# A minibinder against a LIM domain protein from Heteroderinae

The target, a LIM zinc-binding domain-containing protein from Heteroderinae: MSMNFGSGGTSPNAKCEICEAEVKPSEKLVVEKHTMHSKCFKCAFCDVKLSVGACAMEPYLLPRYGPLFFCTDHMLTPPAQKKEQIIKKGYKEKGKKRA

The starting minibinder, 67 residues long: NYSEREAIELMLERIGYKYDEEVPLKDYRMFFRRNFRMIIRRLKRERKRREAREVKELYKELERLNQ

Predicted structure:
């Protein structure tokens, strides 16, 4: 009971680095030190579900858009094209409200 | 010996892409660093073993240049 007083007894639930919403422990996935919903671990280009061993994070996008991952079909897409696609899909800059 | 830019340009060429001047060199360096094993694995799967070997050699140069 007192051990349940801090129901988030470690800390408040984490924030998804992809969609910026709360991540419950049951939904939590950590990839390359980035916390996200398991549902959010999908290719930022085409939305196919990702596996840890079959994707790549794009460093070009990290400072402004956070840690976006791309599937094997899109991981080698030129970074400027990756940026154009995620903007088209409505990804927002890190820390910004939904447009 | 290769410069960092030259090594990255050559590695990109081996995987079928051109260097994009709008992308900072540091982002290309980090892309290869983070994804090196996946890139090699993909080249081997595509039966591009010579290119994989060349990318490995160029990556060693890149790492040496950046300590």
């Amino acid at each position: 009971m007192s051990m349940n007083f801090g129901s988030g007894g470690t800390s408040p639930n984490a924030k998804c680095e992809i969609c910026e919403a709360e991540v419950k422990p049951s939904e939590k996935l950590v990839v390359e030190k980035h916390t996200m919903h398991s549902k959010c671990f999908k290719c930022a280009f085409c939305d196919v579900k990702l596996s840890v061993g079959a994707c790549a994070m794009e460093p070009y996008l990290l400072p402004r858009y956070g840690p976006l991952f791309f599937c094997t079909d899109h991981m080698l897409t030129p970074p400027a094209q990756k940026k154009e696609q995620i903007i088209k899909k409505g990804y927002k800059e890190k820390g910004k409200k939904r447009a | 010996n290769y410069s960092e830019r030259e090594a990255i340009e050559l590695m990109l060429e081996r995987i079928g892409y051109k260097y994009d001047e709008e992308v900072p060199l540091k982002d290309y360096r980090m892309f290869f660093r983070r994804n090196f094993r996946m890139i090699i694995r993909r080249l081997k799967r595509e039966r591009k073993r010579r290119e994989a070997r060349e990318v490995k050699e160029l990556y060693k140069e890149l790492e040496r240049l950046n300590q």

The binder's second helix lies across the target's G53 to Y60 stretch and its M75 and L76, while the preceding loop reaches target Y60, L76, P78 and P79. All structures here are modeled, so every effect on binding is a prediction rather than a measurement.

Each variant is compared with the parent sequence, the best design up to that point, and a mutation is carried forward only where stated. Mutated positions are always the binder's.

## F to T at position 31

F31, in the binder's second helix, rests against target P59 and L76. Grafting T onto the parent sequence is predicted to loosen its grip greatly. No reliable bound arrangement emerges, probably because a small, polar side chain cannot cover these nonpolar residues.

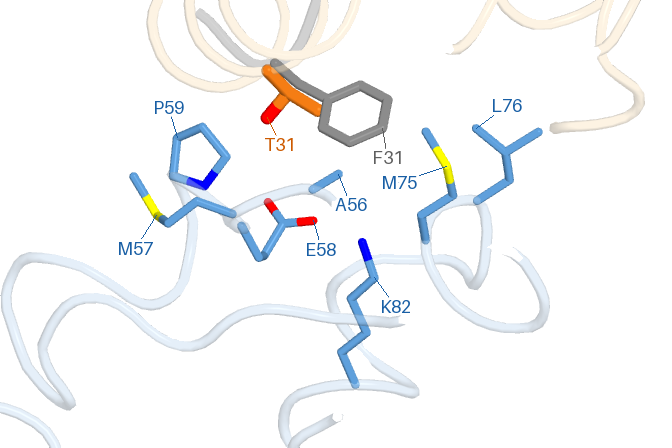
F to T at position 31, overlaid on the parent's pose near target P59 and L76, with the old side chain gray, the new one orange and target residues blue. Dashes in these pictures mark polar contacts in a single prediction; the text counts only contacts that most of the models share.

## F to K at position 31

The same ring, beside target P59 and L76, gives way to a long, flexible cation. With this mutation, the binder is expected to bind far worse. Its placement becomes uncertain, which suggests that lysine's carbon chain is no substitute for a ring.

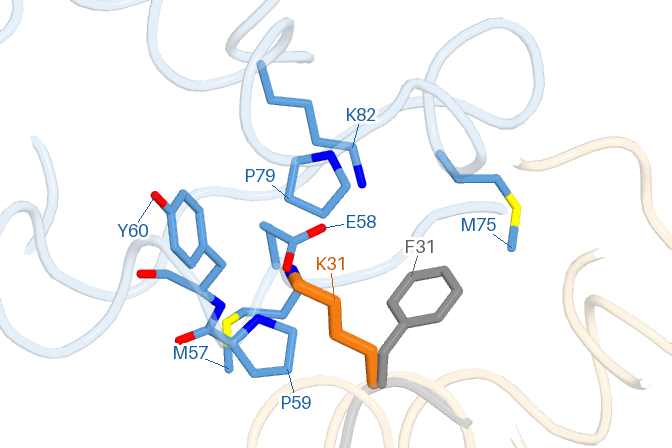
F to K at position 31, overlaid on the parent's pose near target E58, P59 and Y60.

## V to F at position 23

V23, in the binder's loop, touches target Y60 and P79. The binder bearing F is predicted to stick less well than the parent sequence.

The binder shifts, and F23 meets target P79, A80 and K83. Binder L12, Y17 and D20 gain contacts along target P78 to Q81, but positions 23 and 24 leave target Y60, and Y17 loses its hydrogen bond to the target L76 backbone. The ring may be too bulky for valine's place.

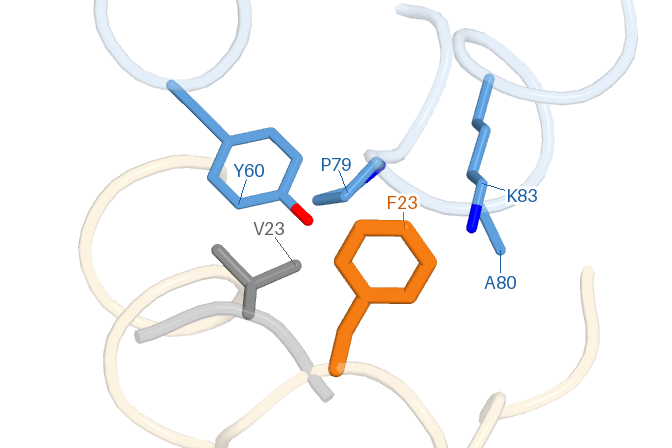
V to F at position 23, with target Y60, P79, A80 and K83.

## Y to I at position 28

Y28, in the second helix, only grazes target P79. Introducing I leaves the predicted grip about the same.

I28 has no lasting contact with the target. Binder Y17 trades its contacts with target L76 and P78 for a hydrogen bond to E58, and binder R41 bonds to the target G53 backbone. These changes may roughly cancel.

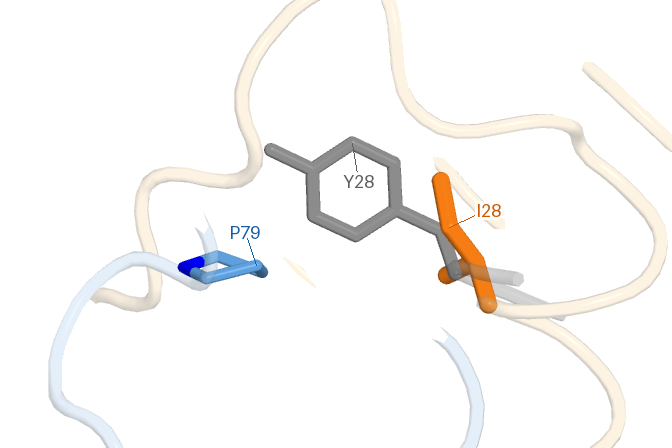
Y to I at position 28, with target P79.

## F to E at position 31

This mutation puts an acid where F31 meets target P59 and L76. If it is made, the binder is expected to bind much more weakly. The model finds no dependable docking, plausibly because a carboxylate is costly to strip of water against a nonpolar surface.

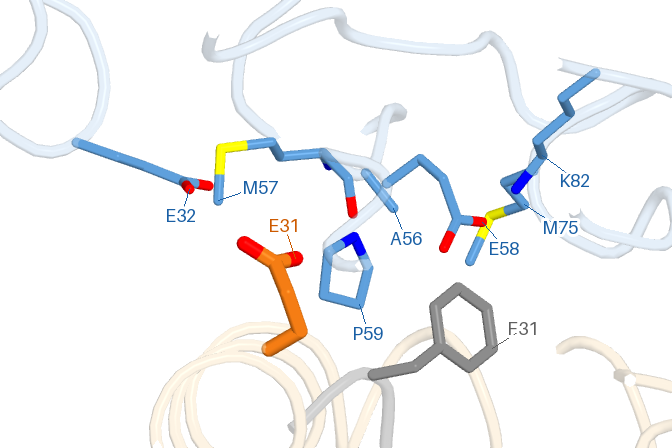
F to E at position 31, overlaid on the parent's pose near target E58, P59 and M75.

## M to F at position 38

M38, farther along the second helix, contacts target G53, A54 and M75. The binder bearing F is predicted to stick far better, and it becomes the parent sequence.

F38 lies against target M75 and L76, and the binder settles differently. Binder L12 gains target P78, Y17 exchanges L76 for Q81, and D20 reaches A80. Binder F31 leaves P59 and now spans target L76 to P79. The benefit may come from this reseating more than from the new ring itself, although a similar shift did not help the F23 variant.

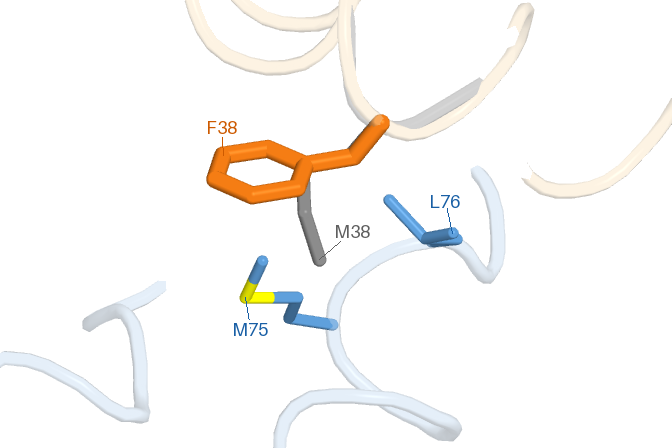
M to F at position 38, with the earlier binder overlaid on the variant's pose beside target M75 and L76.

## F to M at position 31

F31 now covers target L76, T77, P78 and P79. Substituting M is predicted to weaken the grip sharply, and the complex has no well-defined geometry. Since methionine is also large and nonpolar, the flat, rigid shape of the ring seems to matter.

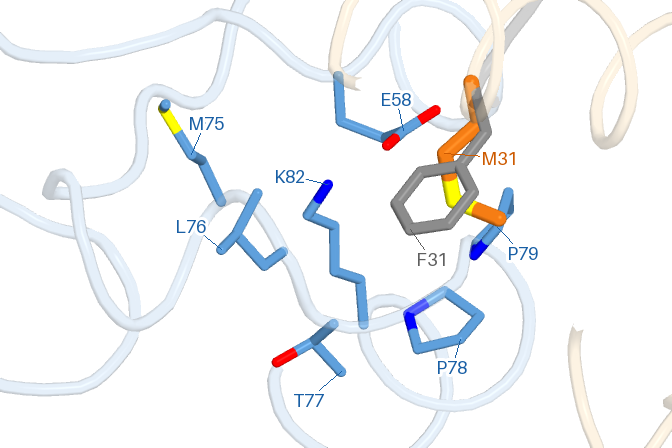
F to M at position 31, overlaid on the parent's pose near target L76 to P79.

## P to L at position 24

P24, in the loop, sits against target Y60. If L replaces it, the modeled binder binds far worse.

The binder moves, and L24 touches target P63 instead. Binder L12 and Y17 lose target P78, and Y17 also gives up Q81, turning to E58 and P79. Proline probably both fits the tyrosine ring and holds the loop in shape.

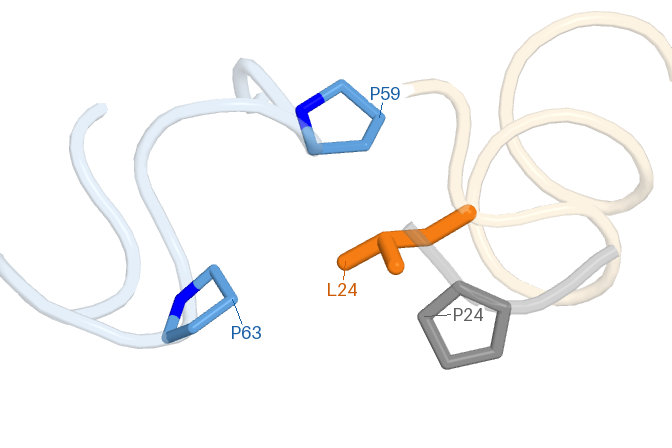
P to L at position 24, with the earlier binder overlaid on the variant's pose beside target P59 and P63.

## V to N at position 23

In the parent sequence, V23 touches target Y60, P79 and A80. The binder bearing N is predicted to stick far less well, and it cannot be placed with confidence. Together with the F23 variant, this points to a need for a side chain both compact and nonpolar.

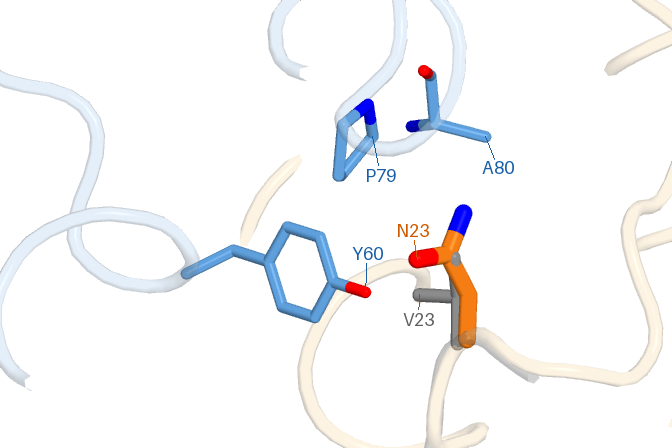
V to N at position 23, overlaid on the parent's pose near target Y60, P79 and A80.

## F to V at position 31

Here a small, branched hydrocarbon replaces the ring that spans target L76 to P79. The computed grip loosens greatly, with no trustworthy bound structure. Valine is presumably too short to cover that stretch, and it is less at home in a helix.

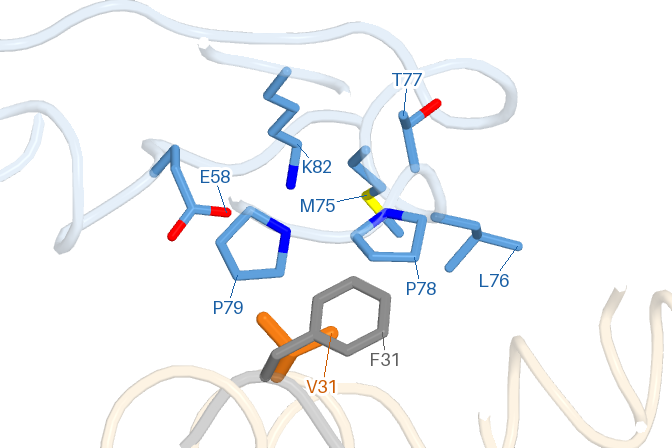
F to V at position 31, overlaid on the parent's pose near target L76 to P79.

## Y to K at position 17

Y17, in the loop, leans on target P78 and Q81. If K takes its place, binding is expected to be far worse. No convincing complex forms in the model. Aromatic rings often stack well against proline, and lysine likely cannot give P78 such a face.

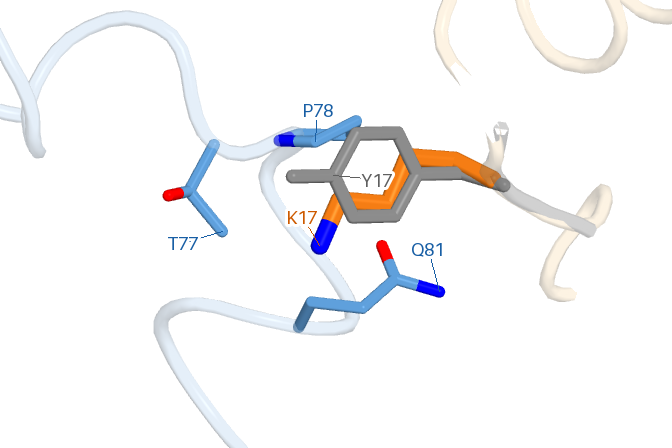
Y to K at position 17, overlaid on the parent's pose near target T77, P78 and Q81.

## R to K at position 47

R47 lies in a loop region beyond the second helix and makes no persistent contact with the target. The binder bearing K is predicted to stick better, and it becomes the parent sequence.

K47 keeps the positive charge and likewise stays clear of the target. The only contact change is that binder M30 leaves target P59, so the contacts do not explain the gain.

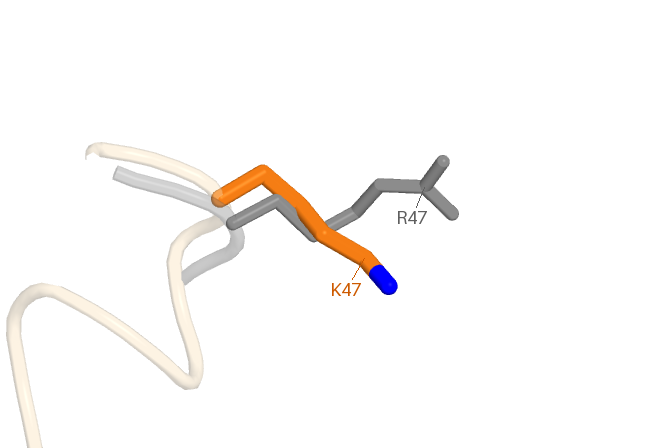
R to K at position 47, with no target residue near enough to be drawn.

## F to D at position 31

This mutation sets a short acid in place of the ring over target L76 to P79. Grafting it onto the parent sequence loosens the predicted grip severely and leaves the binder's position unresolved. Aspartate probably combines too little reach with an ill-placed charge.

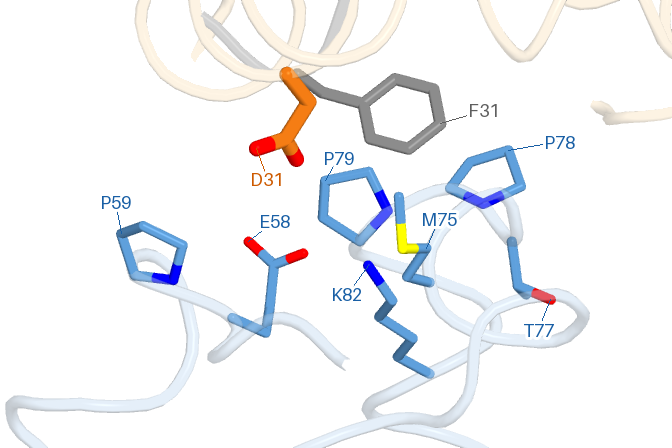
F to D at position 31, overlaid on the parent's pose near target T77, P78 and P79.

## N to Y at position 35

N35, a helical turn beyond F31, contacts target L76. If it becomes Y, the binder is expected to bind worse.

Y35 still touches L76 but finds no new partner. Binder R34 loses its salt bridge to target E58 and its contact with P59, though it also escapes the like charge of target K82. The larger side chain may disturb how its neighbor sits.

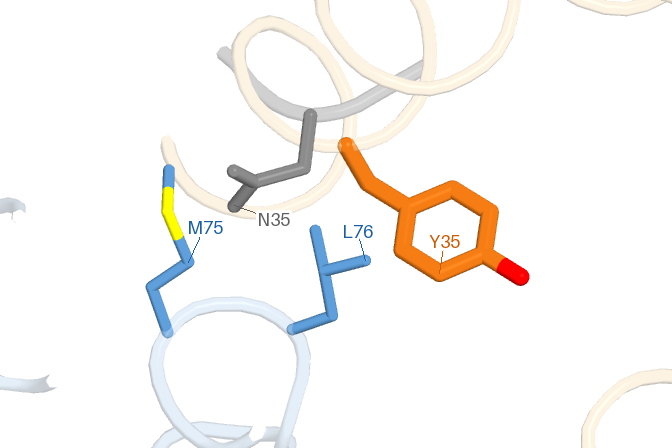
N to Y at position 35, with target M75 and L76.

## K to Y at position 18

K18, in the loop, just brushes target Q81. The binder bearing Y is predicted to stick far worse, and its docking is uncertain. So marginal a contact does not account for this, though an effect on the loop's shape is possible.

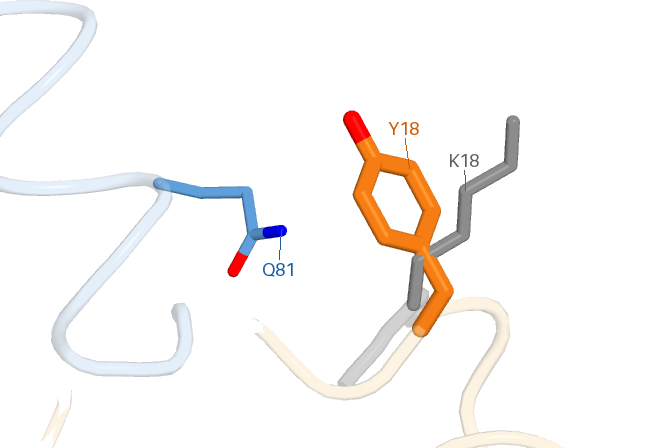
K to Y at position 18, overlaid on the parent's pose near target Q81.

## F to D at position 38

F38 rests on target M75 and L76. Introducing D leaves the predicted grip about the same, and the parent sequence is retained.

D38 keeps L76 but loses M75, and binder R34 moves away from both target E58 and K82. The ring at position 38 thus appears dispensable in this parent, consistent with its earlier benefit being indirect. The R34 salt bridge also seems expendable, at least when the nearby repulsion goes with it.

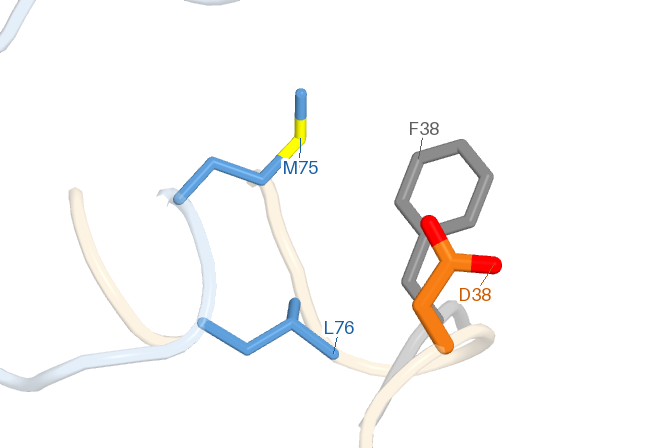
F to D at position 38, with target M75 and L76.

## The final design and the target's preferences

The best design carries M to F at position 38 and R to K at position 47. Its modeled interface is confident, and it is predicted to bind far better than the starting design.

Its sequence: NYSEREAIELMLERIGYKYDEEVPLKDYRMFFRRNFRFIIRRLKREKKRREAREVKELYKELERLNQ

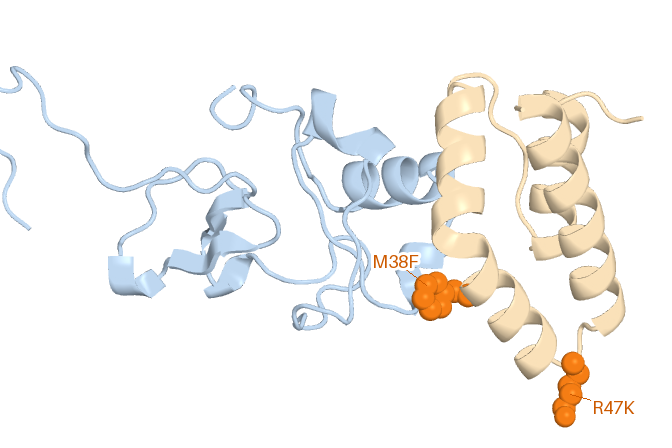
The final complex, with the target pale blue, the binder pale orange and the side chains changed at positions 38 and 47 as orange spheres.

The predictions favor a binder that covers the target's largely nonpolar stretch from M75 to A80, together with Y60. Binder position 31 needs phenylalanine over target L76 to P79, as none of T, K, E, M, V or D can stand in for it. In the loop, the models prefer tyrosine at 17 against target P78, a compact nonpolar residue at 23 between target Y60 and A80, and proline at 24 against Y60.

Along the second helix, N35 and F38 flank target L76. Phenylalanine is favored over methionine at 38, yet aspartate does about as well, and position 28 accepted isoleucine in the starting design. Lysine is preferred at 18 and 47, for reasons the contacts do not reveal. The predictions argue against losing the rings at 17, 24 and 31, putting a polar group at 23, or adding aromatic bulk at 18, 23 or 35.